Scientist: The target is a DUF3764 domain-containing protein from an unclassified Synechococcus: MSVLVMTVTTVITLKINVPFSEWVKSFDSDLGAQRHAEFGIKPLYRGVSKADRSKIVVIHQAPEGAADAFIQKYGEWISSHGVDLSTAEVGEWLEE

The starting nanobody, numbered sequentially, is: EVQLVESGGGLVQAGGSLRLSCVASGITSGLYFMAWYRQPPGNERDWVATIVGDETYYADSVKGRFTVSRDNAKNTLYLQMNSLEPEDTATYYCWDKRNRIWGQGTLVTVSS

The predicted pose of the binder on its target:
């Protein structure tokens, strides 16, 4: 019997200090894919705000708490791609 | 109390195979979110594989050679290691990511 719902949709908004196209190269890198896989994170979407080109959104499907653990372990790497982690807002959503 | 006990390590020649086991006790809900890590002598602990429910993920260095699996009836996580290379020499640890618990480790030595 599986434990209660373990997989959530995670929505993360962040500010970046580099162009979105430059951040995307780092986010889509092979190293990024490996680090997401370590935490069972499946990236679903990455986008930039039409109104504010410095604001991005990332959407994952992942185990509960995986996004926070990923940020805790790899925060320095995330910041090296121009992300201001102090602006991070993380929400976990259930699909029904 | 949750405990993880790894076994199955040993000395094997390059090209050989081993299967590691990680037996969990005290877990009532199964091994939903588990991983294998390894620590080569004198180095940091490296990620090897992750299992989440029925989905598996592997570090690039082991893809196609290693397979993680789970037997919930035995509360056991497995790591099948094939085509072993000397760089696979390490102490292998299982990790319960939900409970944040490490096992004691099992040493794998691959001779050339």
């Amino acid at each position: 019997m599986s434990v209660l719902v373990m997989t959530v949709t995670t929505v993360i908004t962040l500010k970046i200090n580099v162009p979105f196209s430059e951040w995307v190269k780092s986010f889509d890198s092979d190293l990024g894919a490996q680090r997401h896989a370590e935490f069972g994170i499946k990236p679903l979407y990455r986008g930039v705000s039409k109104a504010d080109r410095s604001k991005i959104v990332v959407i994952h499907q992942a185990p509960e708490g995986a996004a926070d653990a990923f940020i805790q372990k790899y925060g320095e790497w995330i910041s090296s791609h121009g992300v201001d982690l102090s602006t991070a807002e993380v929400g976990e959503w259930l699909e029904e | 109390e949750v405990q993880l006990v790894e076994s199955g390590g040993g000395l094997v020649q390059a090209g050989g195979s081993l299967r590691l086991s990680c037996v969990a006790s005290g877990i009532t809900s199964g091994l939903y979110f588990m991983a294998w890590y390894r620590q080569p002598p004198g180095n940091e602990r490296d990620w090897v594989a992750t299992i989440v429910g029925d989905e598996t993920y592997y570090a690039d260095s082991v893809k196609g050679r290693f397979t993680v699996s789970r037997d919930n009836a035995k509360n056991t996580l497995y790591l099948q290691m094939n085509s072993l290379e000397p760089e696979d020499t390490a102490t292998y640890y299982c990790w319960d990511k939900r409970n944040r618990i490490w096992g004691q480790g099992t040493l794998v030595t691959v001779s050339s």

Colleague: All structures and changes in binding here are computed, not measured.

Scientist: In the nanobody's CDR1, Tyr32 contacts target Met6 and Thr7, while Phe33 rests on target Phe39 and Pro63. What do Tyr32→Asn and Phe33→Trp do?

Colleague: This mutant is a better predicted binder and becomes the template. Asn32 touches only target Val5. Trp33 keeps both contacts, reaches Ala66 and hydrogen-bonds to Phe39's backbone, so its larger ring and NH plausibly help.

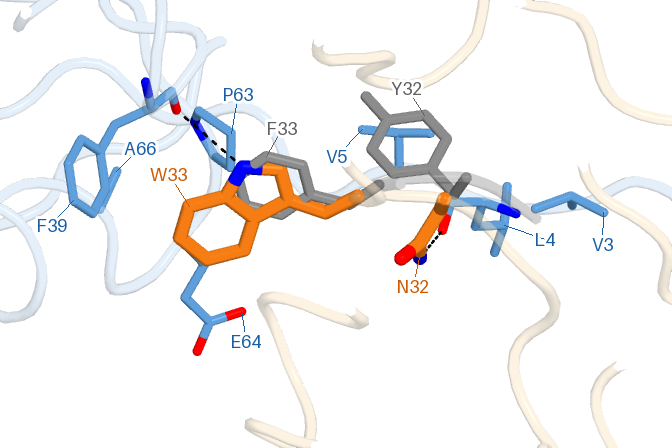
Phe33→Trp and Tyr32→Asn near target Val5, Phe39, Pro63 and Ala66, with old side chains gray, new ones orange and target residues blue. Throughout, dashed lines are the polar contacts of just the one model drawn; the text goes by what most predictions agree on, which may be fewer bonds.

Scientist: Asn32 lies against target Val5, and CDR2's Val52 against Pro63. What about Asn32→Ser with Val52→Pro?

Colleague: The calculation strongly disfavors them and finds no reliable pose. Proline may distort CDR2, though serine could contribute.

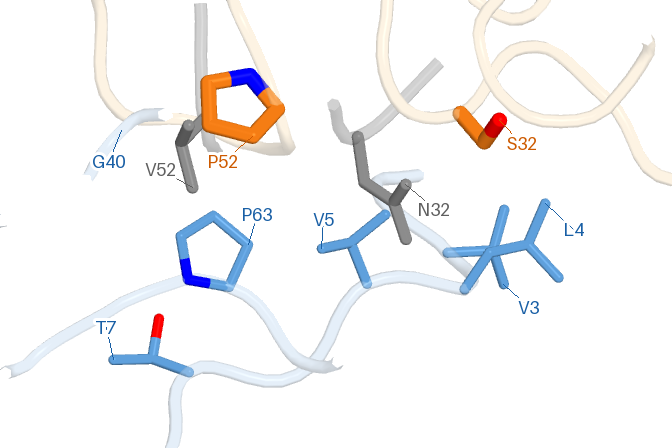
Val52→Pro and Asn32→Ser near target Val5 and Pro63.

Scientist: CDR2's Thr50 packs against target Glu38 and hydrogen-bonds to its backbone; CDR3's Lys97 grazes Glu38 and Phe39. How do Thr50→Met and Lys97→Leu fare?

Colleague: They are predicted to be very harmful, leaving the pose uncertain. Methionine lacks threonine's hydroxyl and may crowd the site.

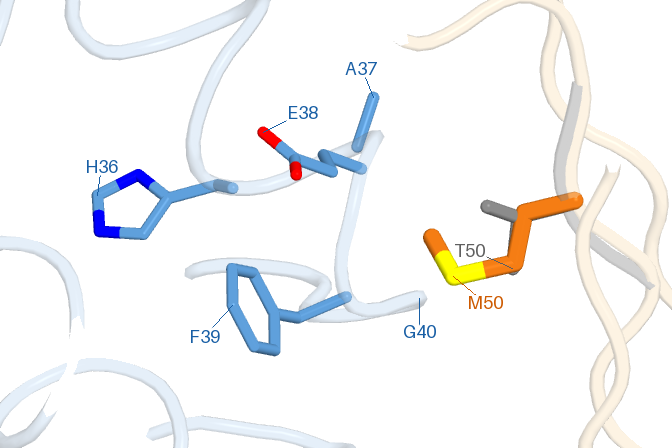
Thr50→Met near target Glu38 and Phe39, overlaid on the template's pose.

Scientist: CDR2's Glu55 forms a salt bridge with target Lys42, and CDR3's Arg100 brushes Gln72. Suppose we take Glu55→Gln and Arg100→Tyr?

Colleague: That gives a poorer predicted binder. Gln55 hardly reaches Lys42, and Tyr100 has no stable partner. Losing the charge pair is a plausible cause.

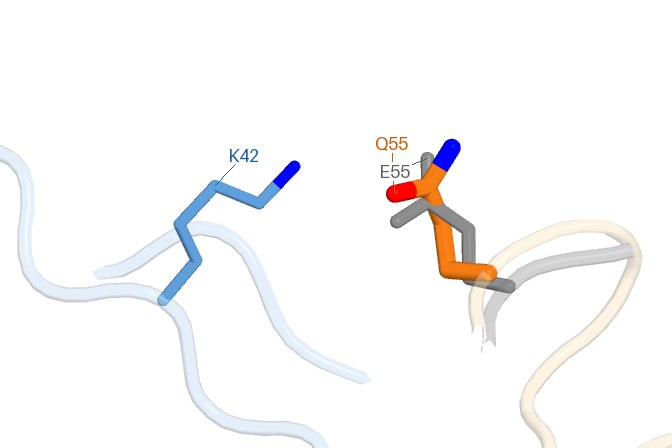
Glu55→Gln beside target Lys42.

Scientist: Also in CDR2, Tyr57 covers target Ala37 and Gly40, and Ala59 skims Gln34. What about Tyr57→Glu with Ala59→Ser?

Colleague: The pair is heavily disfavored by the calculation, with no dependable pose. A carboxylate probably suits that patch, near target Glu38, less than a ring does.

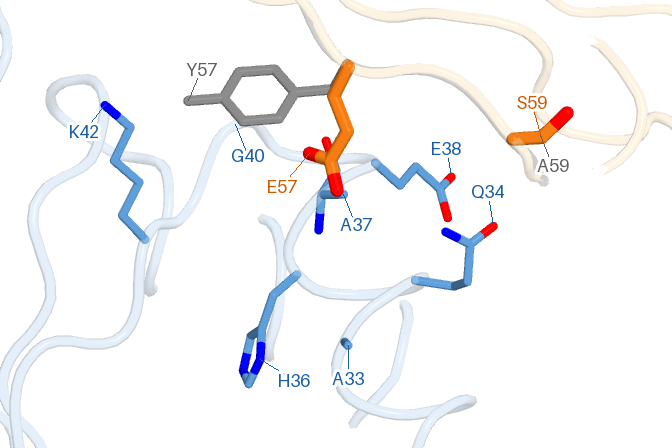
Tyr57→Glu and Ala59→Ser near target Gln34, Ala37 and Gly40, overlaid on the template's pose.

Scientist: With Asn32 on target Val5 and Glu55 paired with Lys42, what happens on Asn32→Tyr and Glu55→Asp?

Colleague: This is a better predicted binder and the new template, retaining Trp33. The restored Tyr32 packs against target Val5 and Met6 and hydrogen-bonds to Thr7, while the shorter Asp55 keeps the salt bridge. Nanobody Tyr58 also regains a backbone hydrogen bond to Gln34. Tyrosine's wider contact may explain the gain, but neither replacement is isolated.

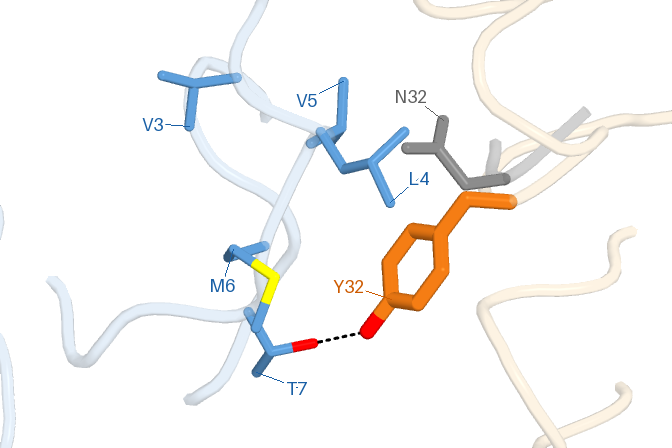
Asn32→Tyr beside target Val5, Met6 and Thr7.

Scientist: So Tyr32 spans target Val5 to Thr7, and Asp55 holds Lys42. How about Tyr32→Ile and Asp55→Asn?

Colleague: The mutant is a much poorer predicted binder. Ile32 only grazes target Val3, Asn55 has no lasting contact, and nanobody Tyr58 loses its bond. Removing both a hydroxyl and a charge probably weakens two anchors.

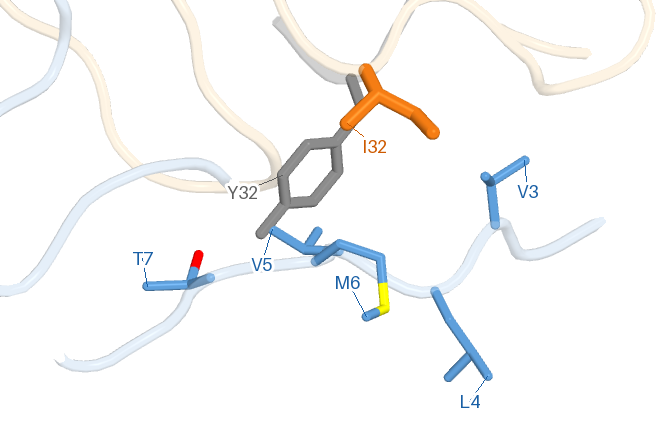
Tyr32→Ile near target Val3, Val5, Met6 and Thr7.

Scientist: What if Tyr32→Ile, at that same patch, accompanies Ala59→Leu, where alanine skims target Gln34?

Colleague: That is predicted to be harmful, though less so. Ile32 touches target Val3 and Val5 but misses Met6 and Thr7. Leu59 meets Gln34, while nanobody Tyr58 and framework Asp60 lose their hydrogen bonds to it. Keeping Asp55's charge may soften the loss.

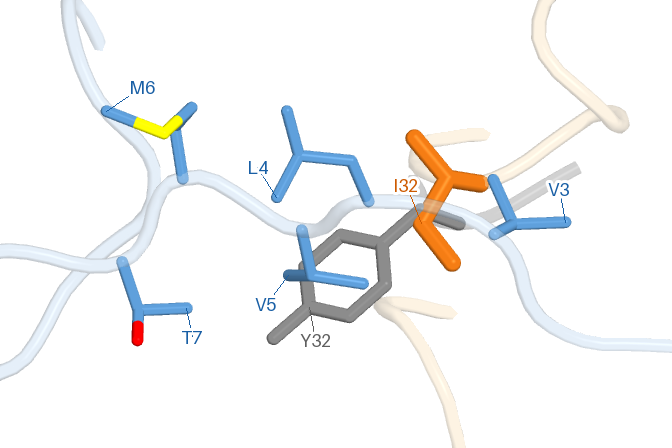
Tyr32→Ile alongside target Val3, Val5, Met6 and Thr7.

Scientist: Val52 sits on target Pro63, and Ala59 is just within reach of Gln34. What do Val52→Trp and Ala59→Ser give?

Colleague: A far poorer predicted binder, without a trustworthy pose. Tryptophan may be too bulky, but Ser59 appears in an earlier mutant with an uncertain pose, so either could be responsible.

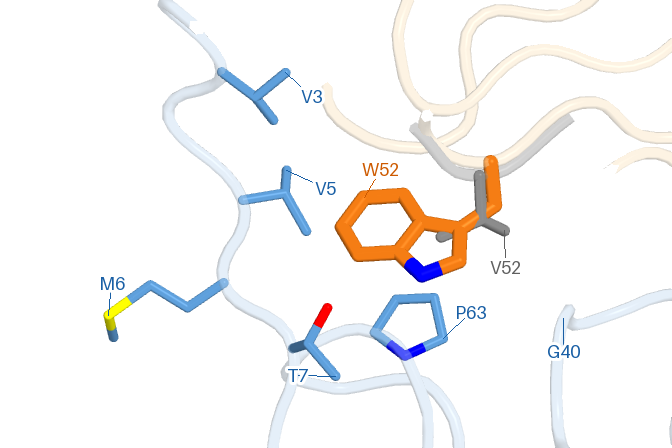
Val52→Trp near target Gly40 and Pro63.

Scientist: Tyr57 lies over target Ala37 and Gly40, and Lys97 has little contact with Glu38 and Phe39. What about Tyr57→Phe and Lys97→Phe?

Colleague: The calculation favors them, and both enter the template. Phe57 adds contact with target Lys42, Phe97 packs against Phe39, and nanobody Arg100 gains a hydrogen bond to Gln72. Both rings probably bury more nonpolar surface.

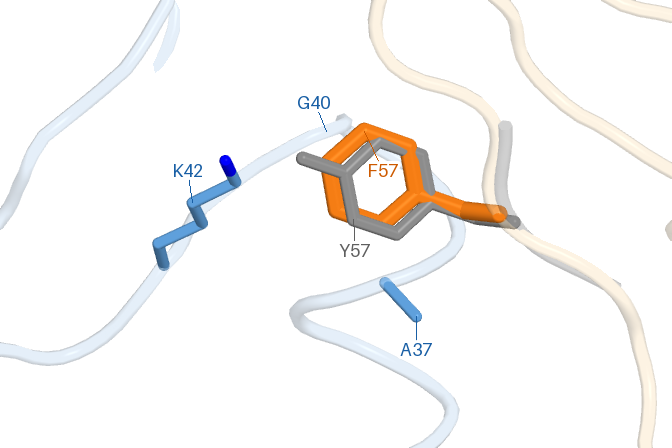
Tyr57→Phe beside target Ala37, Gly40 and Lys42.

Scientist: Ala59 still skims target Gln34, and CDR3's Arg98 now has no regular partner. And Ala59→Leu with Arg98→Phe?

Colleague: They are predicted to be harmless but bring no clear gain, so the template stays. Leu59 meets target Gln34, Phe98 meets Met6, and nanobody Tyr32 bonds to Met6's backbone. However, nanobody Asp60 lets go of Gln34, perhaps cancelling those gains.

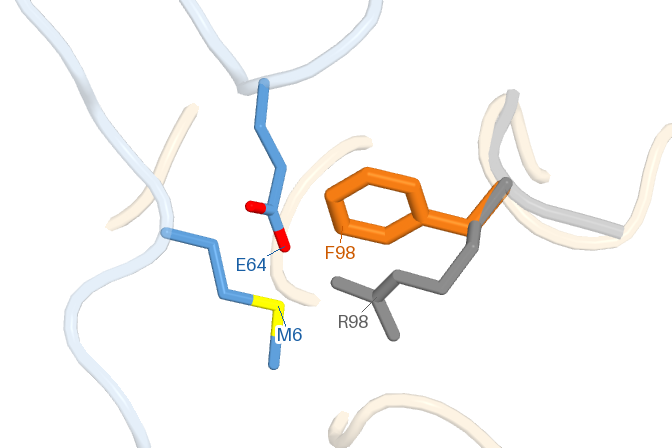
Arg98→Phe near target Met6 and Glu64.

Scientist: Thr50 bonds to target Glu38's backbone, and neighboring CDR2 residue Tyr58 brushes Gln34. How do Thr50→Glu and Tyr58→Phe do?

Colleague: They are predicted to be severely harmful, and no convincing pose emerges. Glu50 could repel target Glu38, although the earlier methionine mutant hints that length or the missing hydroxyl also matters.

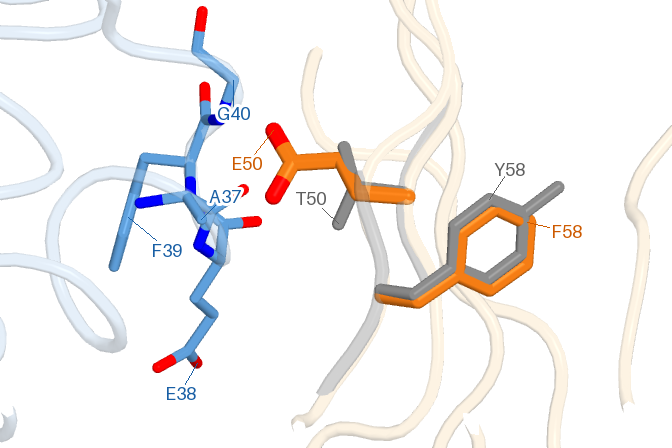
Thr50→Glu and Tyr58→Phe near target Ala37 and Glu38, overlaid on the template's pose.

Scientist: Arg98 is unpartnered, while Arg100 hydrogen-bonds to target Gln72. What about Arg98→Met and Arg100→His?

Colleague: Predicted binding is essentially unchanged, and neither is kept. Met98 reaches target Val5, while His100 makes no steady contact. The Gln72 bond seems dispensable, or the new packing compensates.

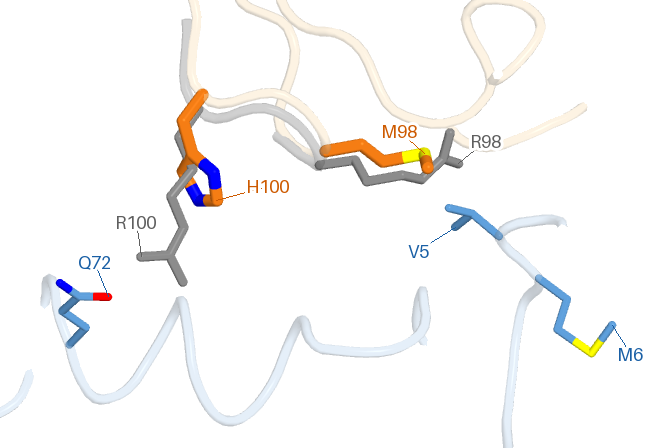
Arg98→Met and Arg100→His near target Val5, Met6 and Gln72.

Scientist: Phe97 rests against target Phe39, with Ala59 at the edge of Gln34. Suppose we take Ala59→Val and Phe97→Tyr?

Colleague: The calculation is indifferent, so the template stands. Tyr97 keeps that packing and hydrogen-bonds to target Glu38's backbone. Val59 scarcely touches Gln34, and nanobody Asp60 loses its hold there, as with Leu59. Larger residues at 59 seem to displace it.

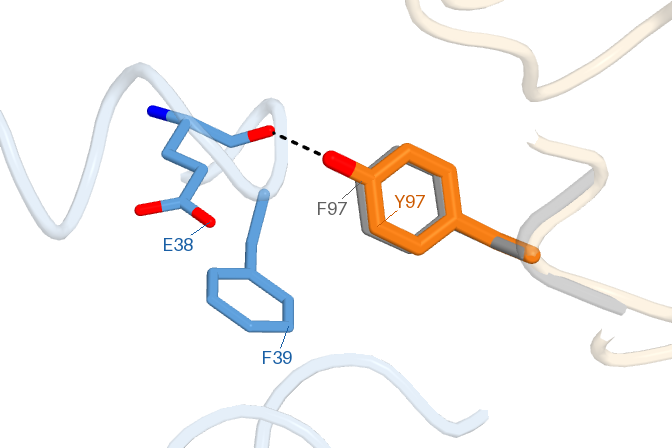
Phe97→Tyr beside target Glu38 and Phe39.

Scientist: Trp33 contacts target Phe39, Pro63 and Ala66, and Arg100 bonds to Gln72. What follows from Trp33→Arg and Arg100→Gln?

Colleague: They are strongly disfavored by the calculation. Arg33 keeps target Pro63 and bonds to Glu64's backbone, but abandons Phe39 and Ala66. Gln100 finds no stable partner, and nanobody Tyr32 loses its Thr7 bond. Since the His100 mutant is tolerated, losing the ring is the likelier cause.

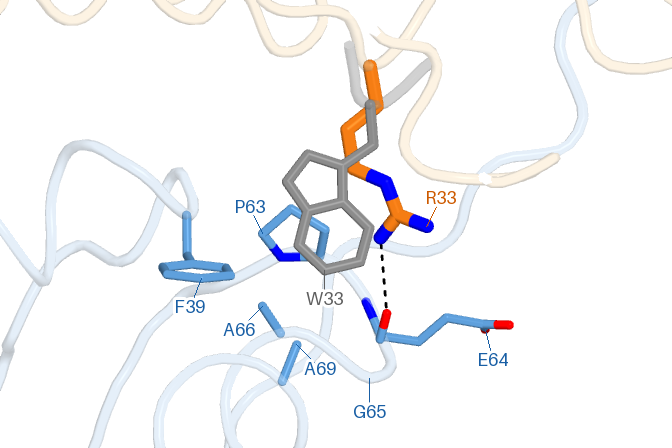
Trp33→Arg near target Phe39, Pro63, Glu64 and Ala66.

Scientist: Trp33 also bonds to target Phe39's backbone, and Phe57 spans Ala37, Gly40 and Lys42. What about Trp33→Phe and Phe57→Tyr?

Colleague: Together they make a poorer predicted binder. Phe33 keeps the packing but cannot donate that hydrogen bond, Tyr57 loses target Lys42, and nanobody Arg100 releases Gln72. Either reversal could account for the drop.

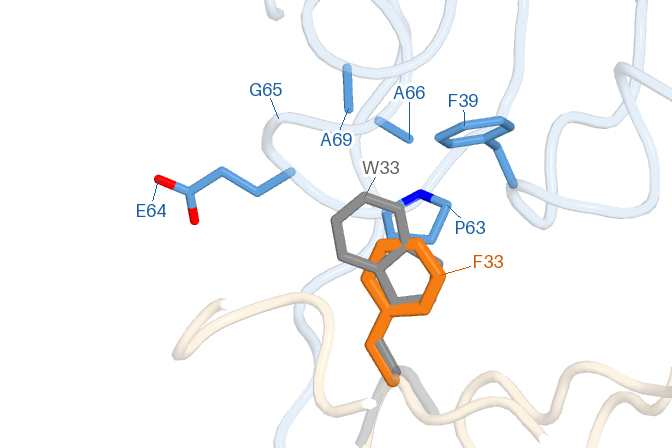
Trp33→Phe near target Phe39, Pro63 and Ala66.

Scientist: Which design is best overall?

Colleague: The template carrying Phe33→Trp, Glu55→Asp, Tyr57→Phe and Lys97→Phe. It is a far better predicted binder than the start, with a confidently modelled interface: EVQLVESGGGLVQAGGSLRLSCVASGITSGLYWMAWYRQPPGNERDWVATIVGDDTFYADSVKGRFTVSRDNAKNTLYLQMNSLEPEDTATYYCWDFRNRIWGQGTLVTVSS

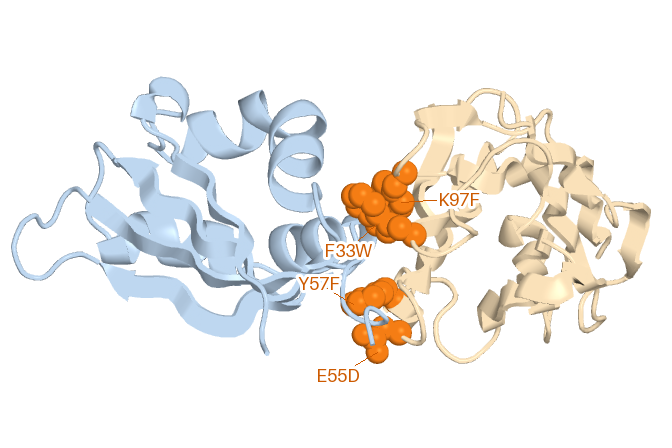
The final complex, with the target pale blue, the nanobody pale orange and side chains that differ from the start as orange spheres.

Scientist: What does this target want from a binder?

Colleague: The predictions favor aromatic rings around its helical Ala37 to Phe39 stretch: tryptophan at nanobody position 33, phenylalanine at 57, and phenylalanine or tyrosine at 97. They also favor Tyr32 reaching target Thr7, an acid at 55 facing Lys42, and compact Thr50 and Val52 against Glu38 and Pro63. Framework Tyr37 and Trp47 stay against target Glu38, and Ala59 leaves Asp60 bonded to Gln34. Positions 98 and 100 look more flexible.

Mutants that neutralize 55, put isoleucine at 32, place a charge at 33, 50 or 57, enlarge 50 or 52, or introduce Pro52 or Ser59 are disfavored. Because the replacements come in pairs, each individual preference remains an inference.